# Building a minibinder against a universal stress protein

The target, a universal stress protein from a Planctomycetota bacterium: MPASQIFLVALDGSDVSERAAEFAASRARQLEAKLILVHVIDWSGFEHLTLEEAAERHIQKEREIKAAEAQILEPMKARLSSGDLLLDIEARHGHPVETLVELAEEHGAHEVFVGRRGVGKLKALLLGSTSAGLAQVCPVPLTIVP

The starting binder, 67 residues long: MEIDIEVRGRPVELELERVGDNVKVIAIPGDPDLPVHVFNLKADQPGDELSEEQLRKIIAHLEEALQ

Co-folded model of the target and the binder:
């Protein structure tokens, strides 16, 4: 049995990220790869918390994960579900670029897909912060979907 | 360094940057509706130059990716 490839796609609820997810799903079906839909909740962390504030923050983080799953990831998973495509979702707090790199390594991803933000007809250098950051440091092949 | 190539009859600009022992390749199709591809190759030339063999490997990779 051949090993399946694993793809990650970053979702933030924007139209461009949803087009990236649809592109990644089409590629995953063609290659019989598993697709993981990822949302990073941009969270810098402010570390000067009392014990009570830390407990409240933990509860809030759990609520934020559930909201991202319900509002961004599950609807896209439902839209992409067809045939035999293996789909998972994951929401995680962190810096978008660093967290996507960590997730790609943790899951053994073969390729990462991300939406393009802002496009000049002359250069792809008009990228969003996530796509530009990944272009600098992504450890696996990266596809930036228009 | 920028190199203009053609893949399956389509123009593609390659932006090359040496990063450590690798050359980062950013492949930008002339058609803005096609994806940009970013990947690394092991450097085998000084600076950010690529050998002809590596260029052919890039083209082959892009032919598959641009289907």
């Amino acid at each position: 049995m051949p090993a399946s490839q694993i793809f990650l796609v970053a979702l933030d609820g924007s139209d461009v990220s949803e087009r990236a997810a649809e592109f990644a799903a089409s590629r995953a079906r063609q290659l019989e790869a598993k697709l993981i839909l990822v949302h990073v909740i941009d969270w810098s962390g402010f570390e000067h918390l009392t014990l009570e504030e830390a407990a409240e923050r933990h509860i809030q983080k759990e609520r934020e994960i559930k909201a991202a799953e319900a509002q961004i990831l599950e609807p896209m998973k439902a839209r992409l579900s067809s045939g035999d495509l293996l789909l998972d979702i994951e929401a995680r707090h962190g810096h978008p670029v660093e967290t996507l790199v960590e997730l790609a390594e943790e899951h053994g991803a073969h390729e990462v897909f991300v939406g393009r933000r802002g496009v000049g007809k002359l250069k792809a250098l008009l990228l969003g912060s996530t796509s530009a950051g990944l272009a600098q440091v992504c450890p696996v092949p990266l596809t930036i979907v228009p | 360094m920028e190199i203009d190539i053609e893949v399956r009859g389509r123009p593609v600009e390659l932006e090359l940057e040496r990063v450590g022992d690798n050359v980062k390749v950013i492949a930008i199709p002339g058609d803005p509706d096609l994806p940009v591809h970013v990947f690394n190759l092991k450097a085998d030339q000084p600076g950010d130059e690529l050998s002809e063999e590596q260029l052919r490997k890039i083209i082959a990779h892009l032919e598959e990716a641009l289907q």

The site centred on the target's strand from Leu142 to Val145, together with the loop and helix end just before it (Leu134 to Pro141) and a helical face bearing Phe23, Arg27 and Leu31. The binder laid its fourth strand alongside the target's, with Val36 and Val38 making backbone hydrogen bonds to the target's Ile144 and Leu142. Binder His37 met the target's Thr143, Pro35 rested against its Phe23, Thr143 and Pro146, and Lys24 reached its Ala135 and Gln136.

All structures and effects on binding here were computed, not measured. Each step altered the best design so far, called the template, and was compared with it.

## The paired strand and its surroundings

Step 1 made the binder substitutions Glu15Gln/Leu34Tyr/Val38Leu/Glu64Asn. Val38 had nestled against the target's Ala135 and Leu142. Leu34 had only grazed the target's Arg116 and Pro146, Glu64 had brushed its Arg27, and Glu15 had no lasting contact. Carrying these changes, the modelled complex appeared far less stable, and the template was kept. The variant could not be placed reliably on the target. A longer side chain at 38 may have crowded the strand pairing, but any of the four changes could have contributed.

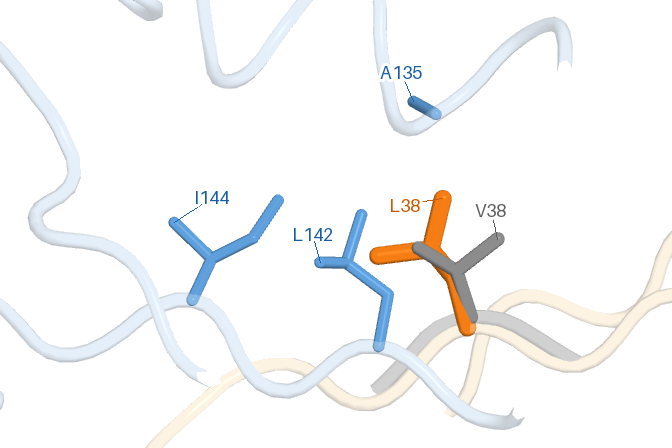
Val38Leu near the target's Ala135, Leu142 and Ile144, with the old side chain gray, the new one orange and target residues blue, as in all the close-ups. Only one of the repeated predictions is pictured each time, with dashes for its possible hydrogen bonds; the text goes by what most predictions agree on, which may be fewer bonds.

Step 2 tried Lys24Arg/Val36Ile/His61Phe/Glu64Ser. Lys24 had hydrogen-bonded to the target's Gln136 and Ala135 backbone, and Val36 had lain against its Ile144. His61 had no steady partner, and Glu64 had only its light contact. Together, the substitutions increased the predicted affinity, and all four entered the template.

Binder Phe61 now lay against the target's Glu111 and Pro141, while Ile36 preserved the strand pairing. Arg24 only skimmed the target's Ala135 and Gln136, and Ser64 its Arg27 and Leu31. Elsewhere, binder Asn40 gained hydrogen bonds to the target's backbone at Ala135 and Cys138, and Pro35 lost its packing with the target's Pro146. The new aromatic contact and the Asn40 bonds plausibly helped, though the gain belonged to the set as a whole.

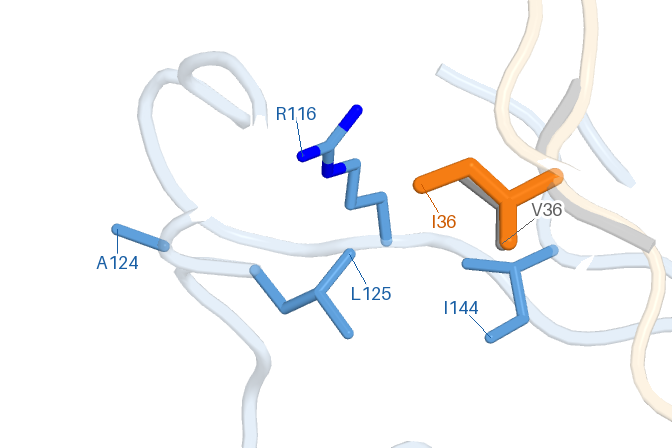
Val36Ile with the target's Arg116, Ala124, Leu125 and Ile144.

Step 3 introduced Leu34Val/Pro35Leu/His37Gln/Phe61Leu. Leu34 had been marginally in touch with the target's Pro146. Pro35 had covered the target's Phe23 and Thr143, His37 had packed and hydrogen-bonded with that same threonine, and Phe61 had met its Glu111 and Pro141. The set was predicted to be strongly detrimental to binding and was dropped. No dependable arrangement of the complex emerged. Three rings left the interface at once, probably costing both contact surface and the rigidity that proline lends a loop.

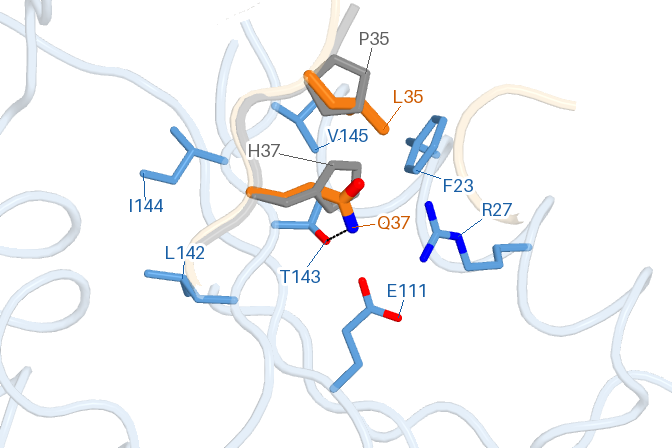
Pro35Leu/His37Gln among target residues including Phe23, Arg27, Glu111 and Thr143.

Step 4 was the single substitution Asn40Arg, at the residue bonded to the target's backbone at Ala135 and Cys138. The computed complex looked much less stable, so asparagine stayed. Arg40 had lost both bonds and made one to the backbone of the target's Gln136 instead. A short amide can both donate and accept hydrogen bonds close to its own main chain, and the long, donor-only arginine probably could not reproduce that geometry.

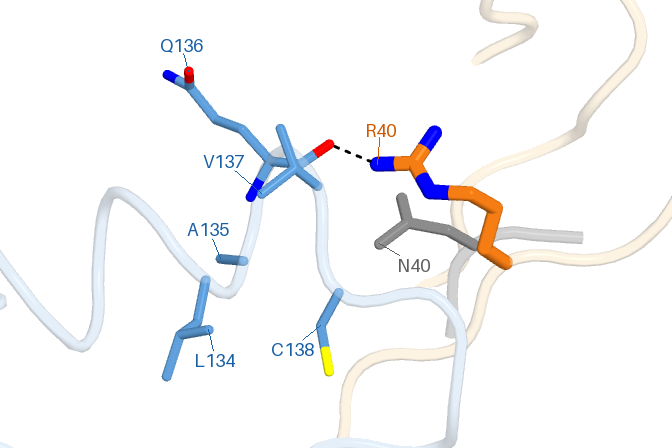
Asn40Arg beside the target's stretch from Leu134 to Cys138.

Step 5 combined Ile36Val/Val38Thr/Phe39Val/Ser64Leu. Ile36 and Val38 had paired with the target's strand, Phe39 had leaned on its Pro141, and Ser64 had lightly met its Arg27 and Leu31. These changes sharply decreased the predicted affinity and were not kept. The binder's position became uncertain. Threonine is shaped like valine but would bring a hydroxyl to a nonpolar patch, while the changes at 36 and 39 removed hydrophobic surface. Their separate costs were unknown.

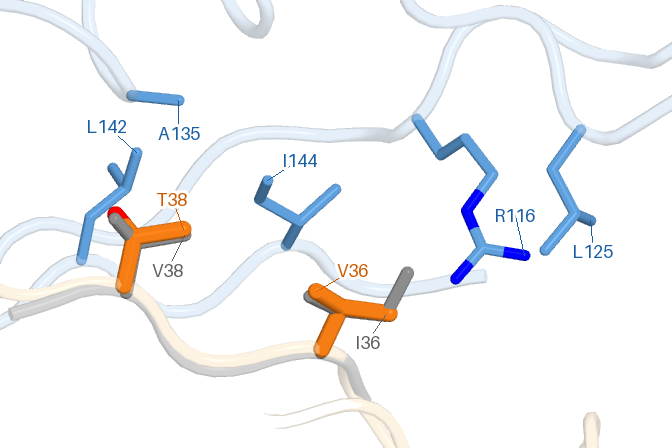
Ile36Val/Val38Thr with target residues including Ala135, Leu142 and Ile144.

## The rim of the interface

Step 6 tested Leu34Asp in the binder loop leading into the paired strand, where leucine had only brushed the target's Pro146. It was predicted to be highly unfavorable for binding, and Leu34 remained. Aspartate made the same faint contact, so the contacts did not explain the loss. Leucine may have supported the loop's shape in a way that a small, charged residue could not.

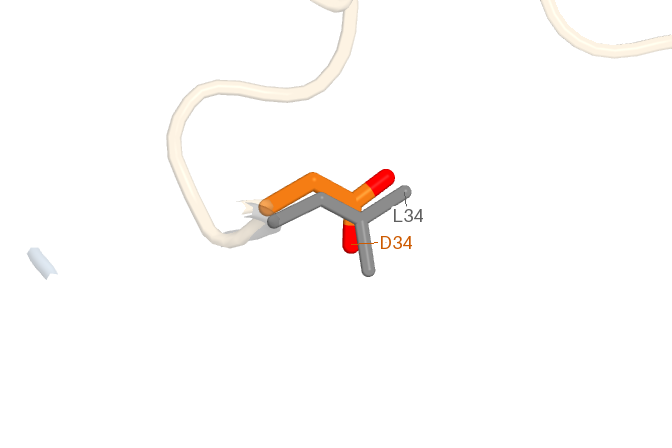
Leu34Asp, with no target residue near enough to be drawn.

Step 7, Arg24Lys, restored the starting residue on the binder's third strand, where arginine had been skimming the target's Ala135 and Gln136. With lysine, the modelled complex appeared less stable, and arginine was retained. Yet Lys24 formed a hydrogen bond to the target's Gln136. The contacts left this result unexplained, although a bond exposed to solvent often adds little because water can satisfy the same groups.

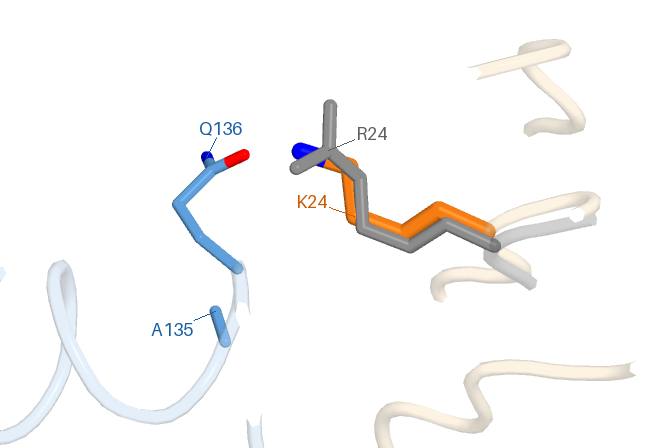
Arg24Lys next to the target's Ala135 and Gln136.

Step 8 made Ala65Leu near the end of the binder's helix, where alanine had just reached the target's Arg27. The change greatly decreased the computed affinity and was discarded. Leu65 did pack against that arginine, so more contact was no guarantee of a better design. Its bulk may have hindered the helix from settling against the target.

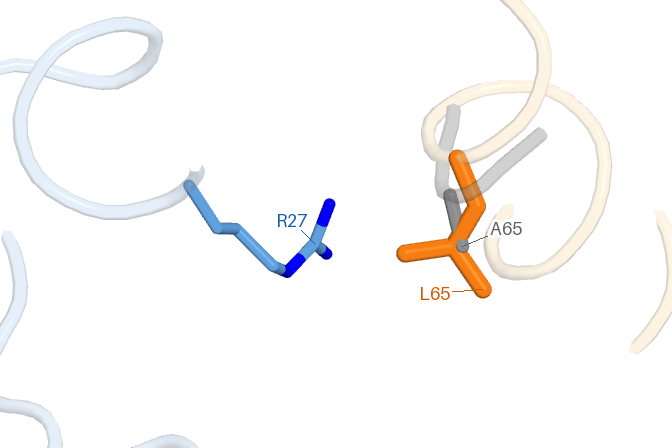
Ala65Leu beside the target's Arg27.

## Side chains along the binder's sheet

Step 9 made His37Tyr, replacing the residue that had both packed against and hydrogen-bonded to the target's Thr143. The substitution was predicted to be beneficial for binding and joined the template. Tyr37 kept the packing but not the hydrogen bond. Meanwhile, binder Pro35 regained its contact with the target's Pro146, and Ser64 formed a hydrogen bond to the target's Arg27. The larger ring may have filled this space better and adjusted how the neighbouring loop and helix sat.

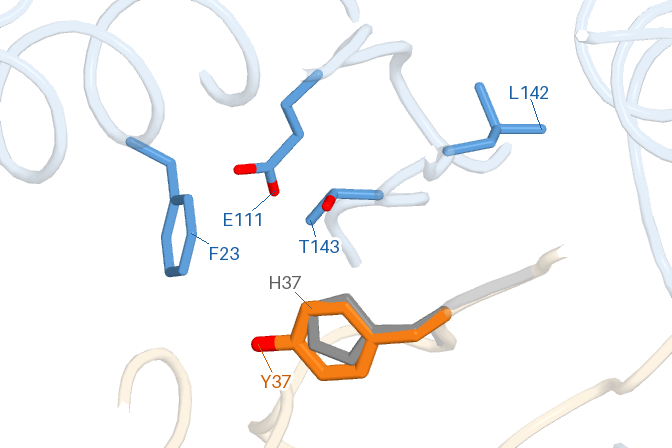
His37Tyr with the target's Phe23, Glu111, Leu142 and Thr143.

Step 10 tried Ile26Thr on the binder's third strand, at a position with no persistent target contact. Carrying it, the modelled complex appeared more stable, and it too was carried forward. Thr26 had no steady contact either, so any benefit was presumably indirect. Threonine keeps the branched shape that suits a strand while being more polar, which may have suited the binder's own surface.

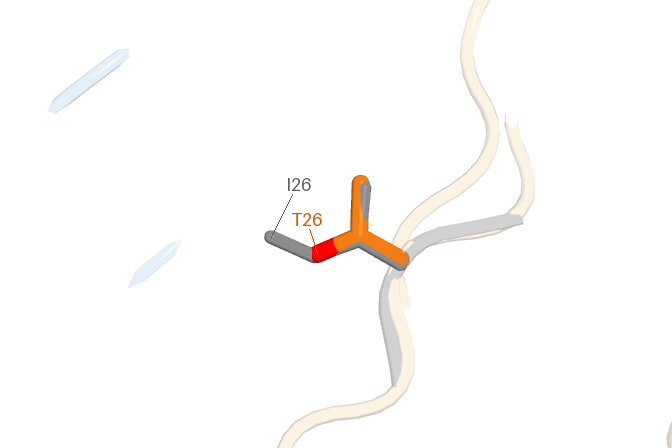
Ile26Thr, with no target residue within drawing range.

Step 11 brought in Pro32Ser/Tyr37Met/Val38Ser/Asn40Thr. Pro32 had grazed the target's Pro146, Tyr37 had covered its Thr143, Val38 had sat against its Ala135 and Leu142, and Asn40 had bonded to its backbone. The combination lowered the predicted affinity drastically, leaving the template unchanged. No trustworthy binding geometry was found. The likely difficulty was losing a ring, a nonpolar contact and an amide from one strand at the same time.

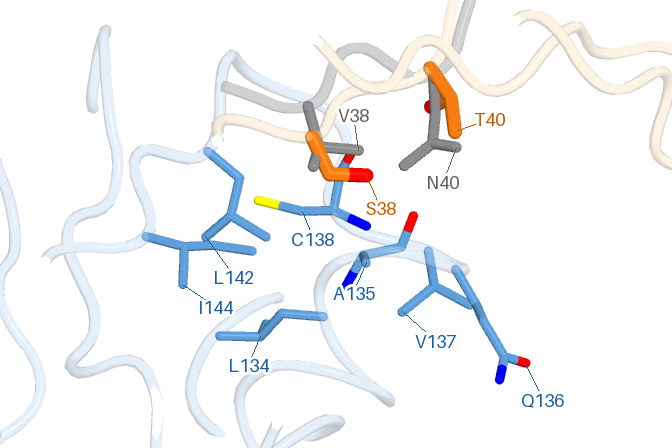
Val38Ser/Asn40Thr, laid onto the template's pose, with target residues including Ala135, Cys138 and Leu142.

Step 12 tested Arg24Asn, again replacing the arginine that lightly met the target's Ala135 and Gln136. It was predicted to be roughly neutral for binding, and the template kept arginine. Asn24 made a hydrogen bond to the backbone of the target's Ala135. Since a neutral amide did about as well as arginine while lysine did worse, neither positive charge nor hydrogen bonding alone seemed to govern this position.

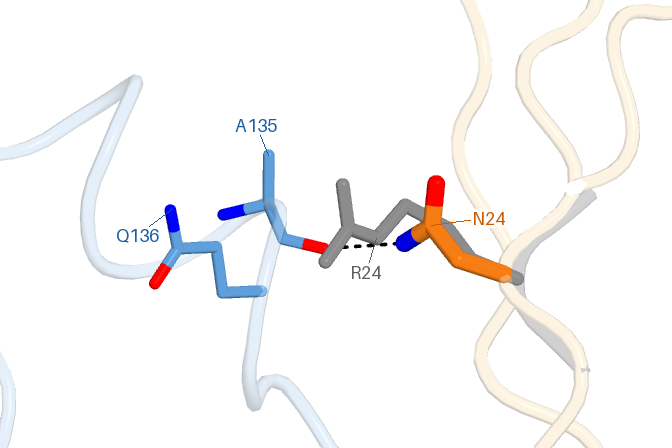
Arg24Asn next to the target's Ala135 and Gln136.

Step 13, Phe39Trp, enlarged the binder ring that had rested on the target's Pro141. The computed complex looked less stable, so phenylalanine stayed. Trp39 still lay against that proline but found no additional partner. Aromatic faces pack well on proline rings, and phenylalanine may already have covered the useful surface, leaving the extra bulk awkward to accommodate.

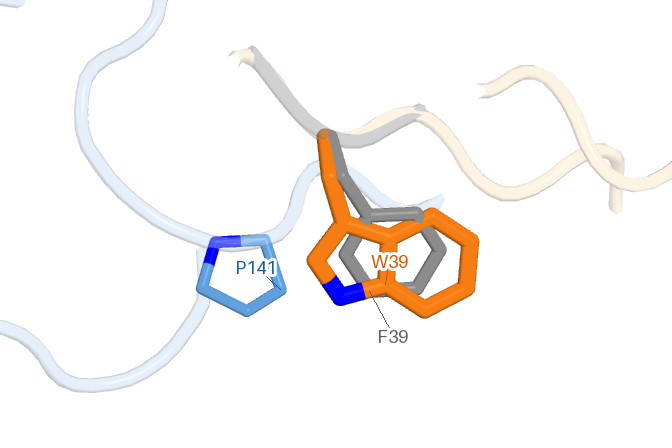
Phe39Trp against the target's Pro141.

## The strand, its loop and the helix alongside

Step 14 combined Arg24Asn/Phe39Ser/Ser64Tyr/Gln67Asn. Arg24 and Phe39 had the contacts just described. Ser64 had by then been hydrogen-bonding to the target's Arg27 through both backbone and side chain, and Gln67 had brushed the same arginine. The set greatly reduced the predicted affinity and was rejected.

Asn24 again bonded to the backbone of the target's Ala135, but Ser39 hardly reached its Pro141, and Asn67 had no steady contact. Tyr64 traded the serine's hydrogen bonds for packing against the target's Arg27 and Leu31, while the backbone of binder Ala65 picked up a bond to that arginine. Because Arg24Asn alone had been about neutral, the lost ring at 39 and the added bulk at 64 were likelier causes.

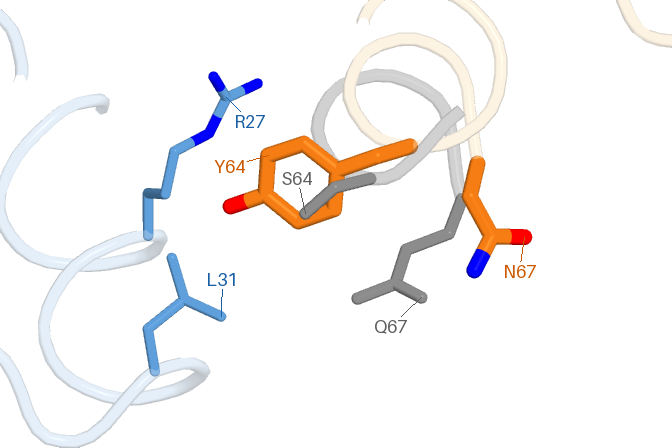
Ser64Tyr/Gln67Asn near the target's Arg27 and Leu31.

Step 15 made Val38Trp alone, at the residue that had fitted against the target's Ala135 and Leu142 while pairing with the latter's backbone. It was predicted to be severely detrimental to binding, and valine was kept. The complex no longer had a well-defined arrangement. Tryptophan was probably too large to fit while the two backbones stayed within hydrogen-bonding distance.

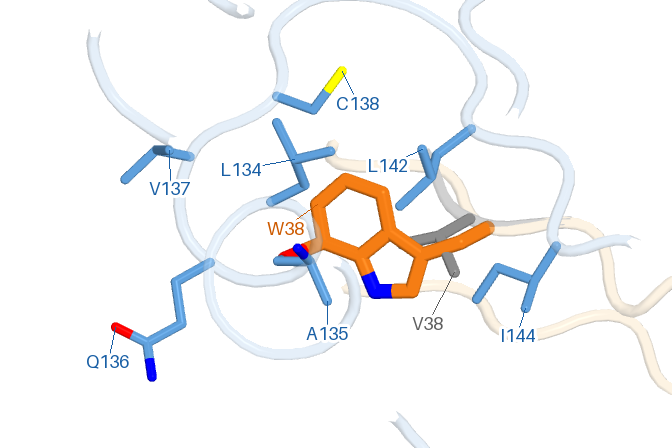
Val38Trp with target residues including Ala135, Leu142 and Ile144.

Step 16 tried Asp33Ile/Leu34Met/Val38Ile/Asn40Trp. Asp33 and Leu34 had been at the fringe of the target's Pro146, Val38 had met its Ala135 and Leu142, and Asn40 had bridged its Ala135 and Cys138 backbone. The modelled complex appeared far less stable, and none of the changes was adopted. Placement of the binder was again unreliable. Tryptophan could hardly have mimicked the amide at 40, and even isoleucine might have crowded position 38, but neither was tested alone.

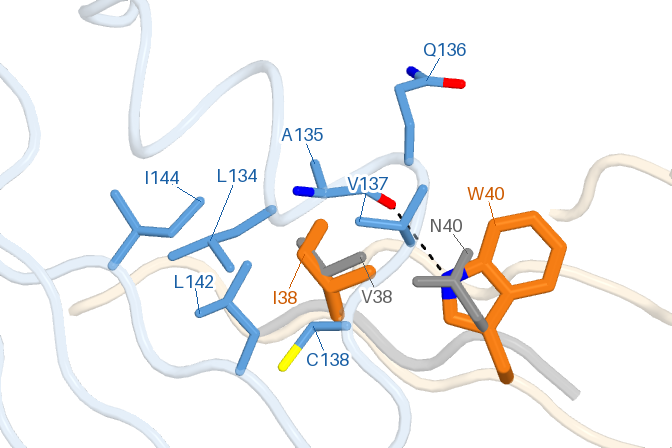
Val38Ile/Asn40Trp with target residues including Ala135, Cys138 and Leu142.

Step 17 introduced Arg24Ala/Pro32His/Asp33Glu/Phe61Tyr. Arg24 had skimmed the target's Ala135 and Gln136, Pro32 and Asp33 had grazed its Pro146, and Phe61 had lain against its Glu111 and Pro141. These substitutions cut the predicted affinity steeply, and the template stood. Ala24 had no lasting contact, and His32 and Glu33 remained peripheral. Tyr61 kept its contact with the target's Pro141 and hydrogen-bonded to its Glu111. Such modest contact changes did not account for the drop, which may instead have reflected a looser loop or the cost of partly burying a hydroxyl.

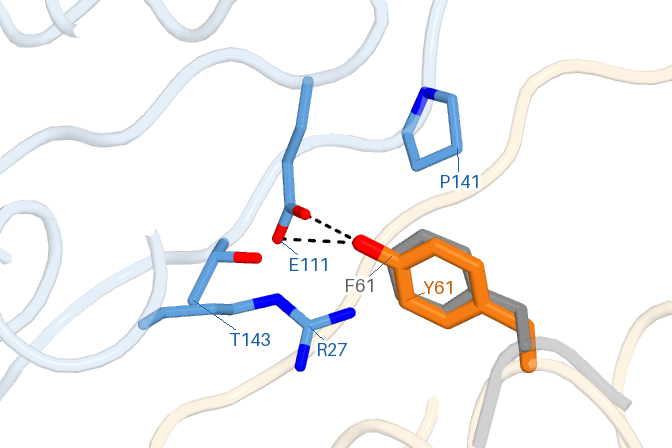
Phe61Tyr with the target's Arg27, Glu111, Pro141 and Thr143.

## What the target wants from a binder

The best design was the template from step 10, carrying Lys24Arg/Ile26Thr/Val36Ile/His37Tyr/His61Phe/Glu64Ser. It was predicted to bind far better than the starting binder, with a confidently modelled interface.

Its sequence: MEIDIEVRGRPVELELERVGDNVRVTAIPGDPDLPIYVFNLKADQPGDELSEEQLRKIIAFLESALQ

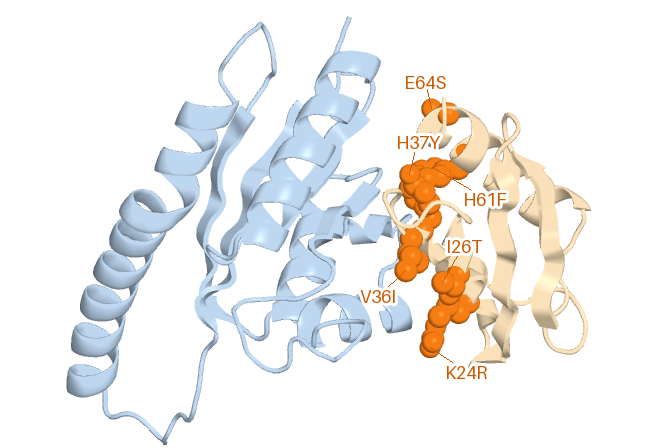
The whole final complex, with the target pale blue, the binder pale orange and the side chains that differ from the start shown as orange spheres.

The predictions favored an interface carried by binder residues 35 to 40, paired with the target's strand. Ile36 and Val38 supplied the backbone bonds and compact, branched, nonpolar side chains against the target's Ile144, Leu142 and Ala135. Every variant that replaced Val38 fared far worse, though only tryptophan was tested alone. At 40, the short amide of asparagine suited the target's backbone at Ala135 and Cys138.

Rings were favored around that core: Pro35 against the target's Phe23, Thr143, Val145 and Pro146, Tyr37 over its Thr143, and phenylalanines at 39 and 61 against its Pro141. Near the target's Arg27, the best design had small residues, the hydrogen-bonding Ser64 and its neighbour Ala65. The support for Pro35, Ile36, Phe61 and Ser64 came only from grouped substitutions. Further out, threonine was preferred to isoleucine at 26, and arginine or asparagine to lysine at 24.

The predictions argued against tryptophan at 38 or 39, arginine at 40, leucine at 65 and aspartate at 34. They also warned against treating a lightly contacting residue as free to change, or an added hydrogen bond as a gain in itself.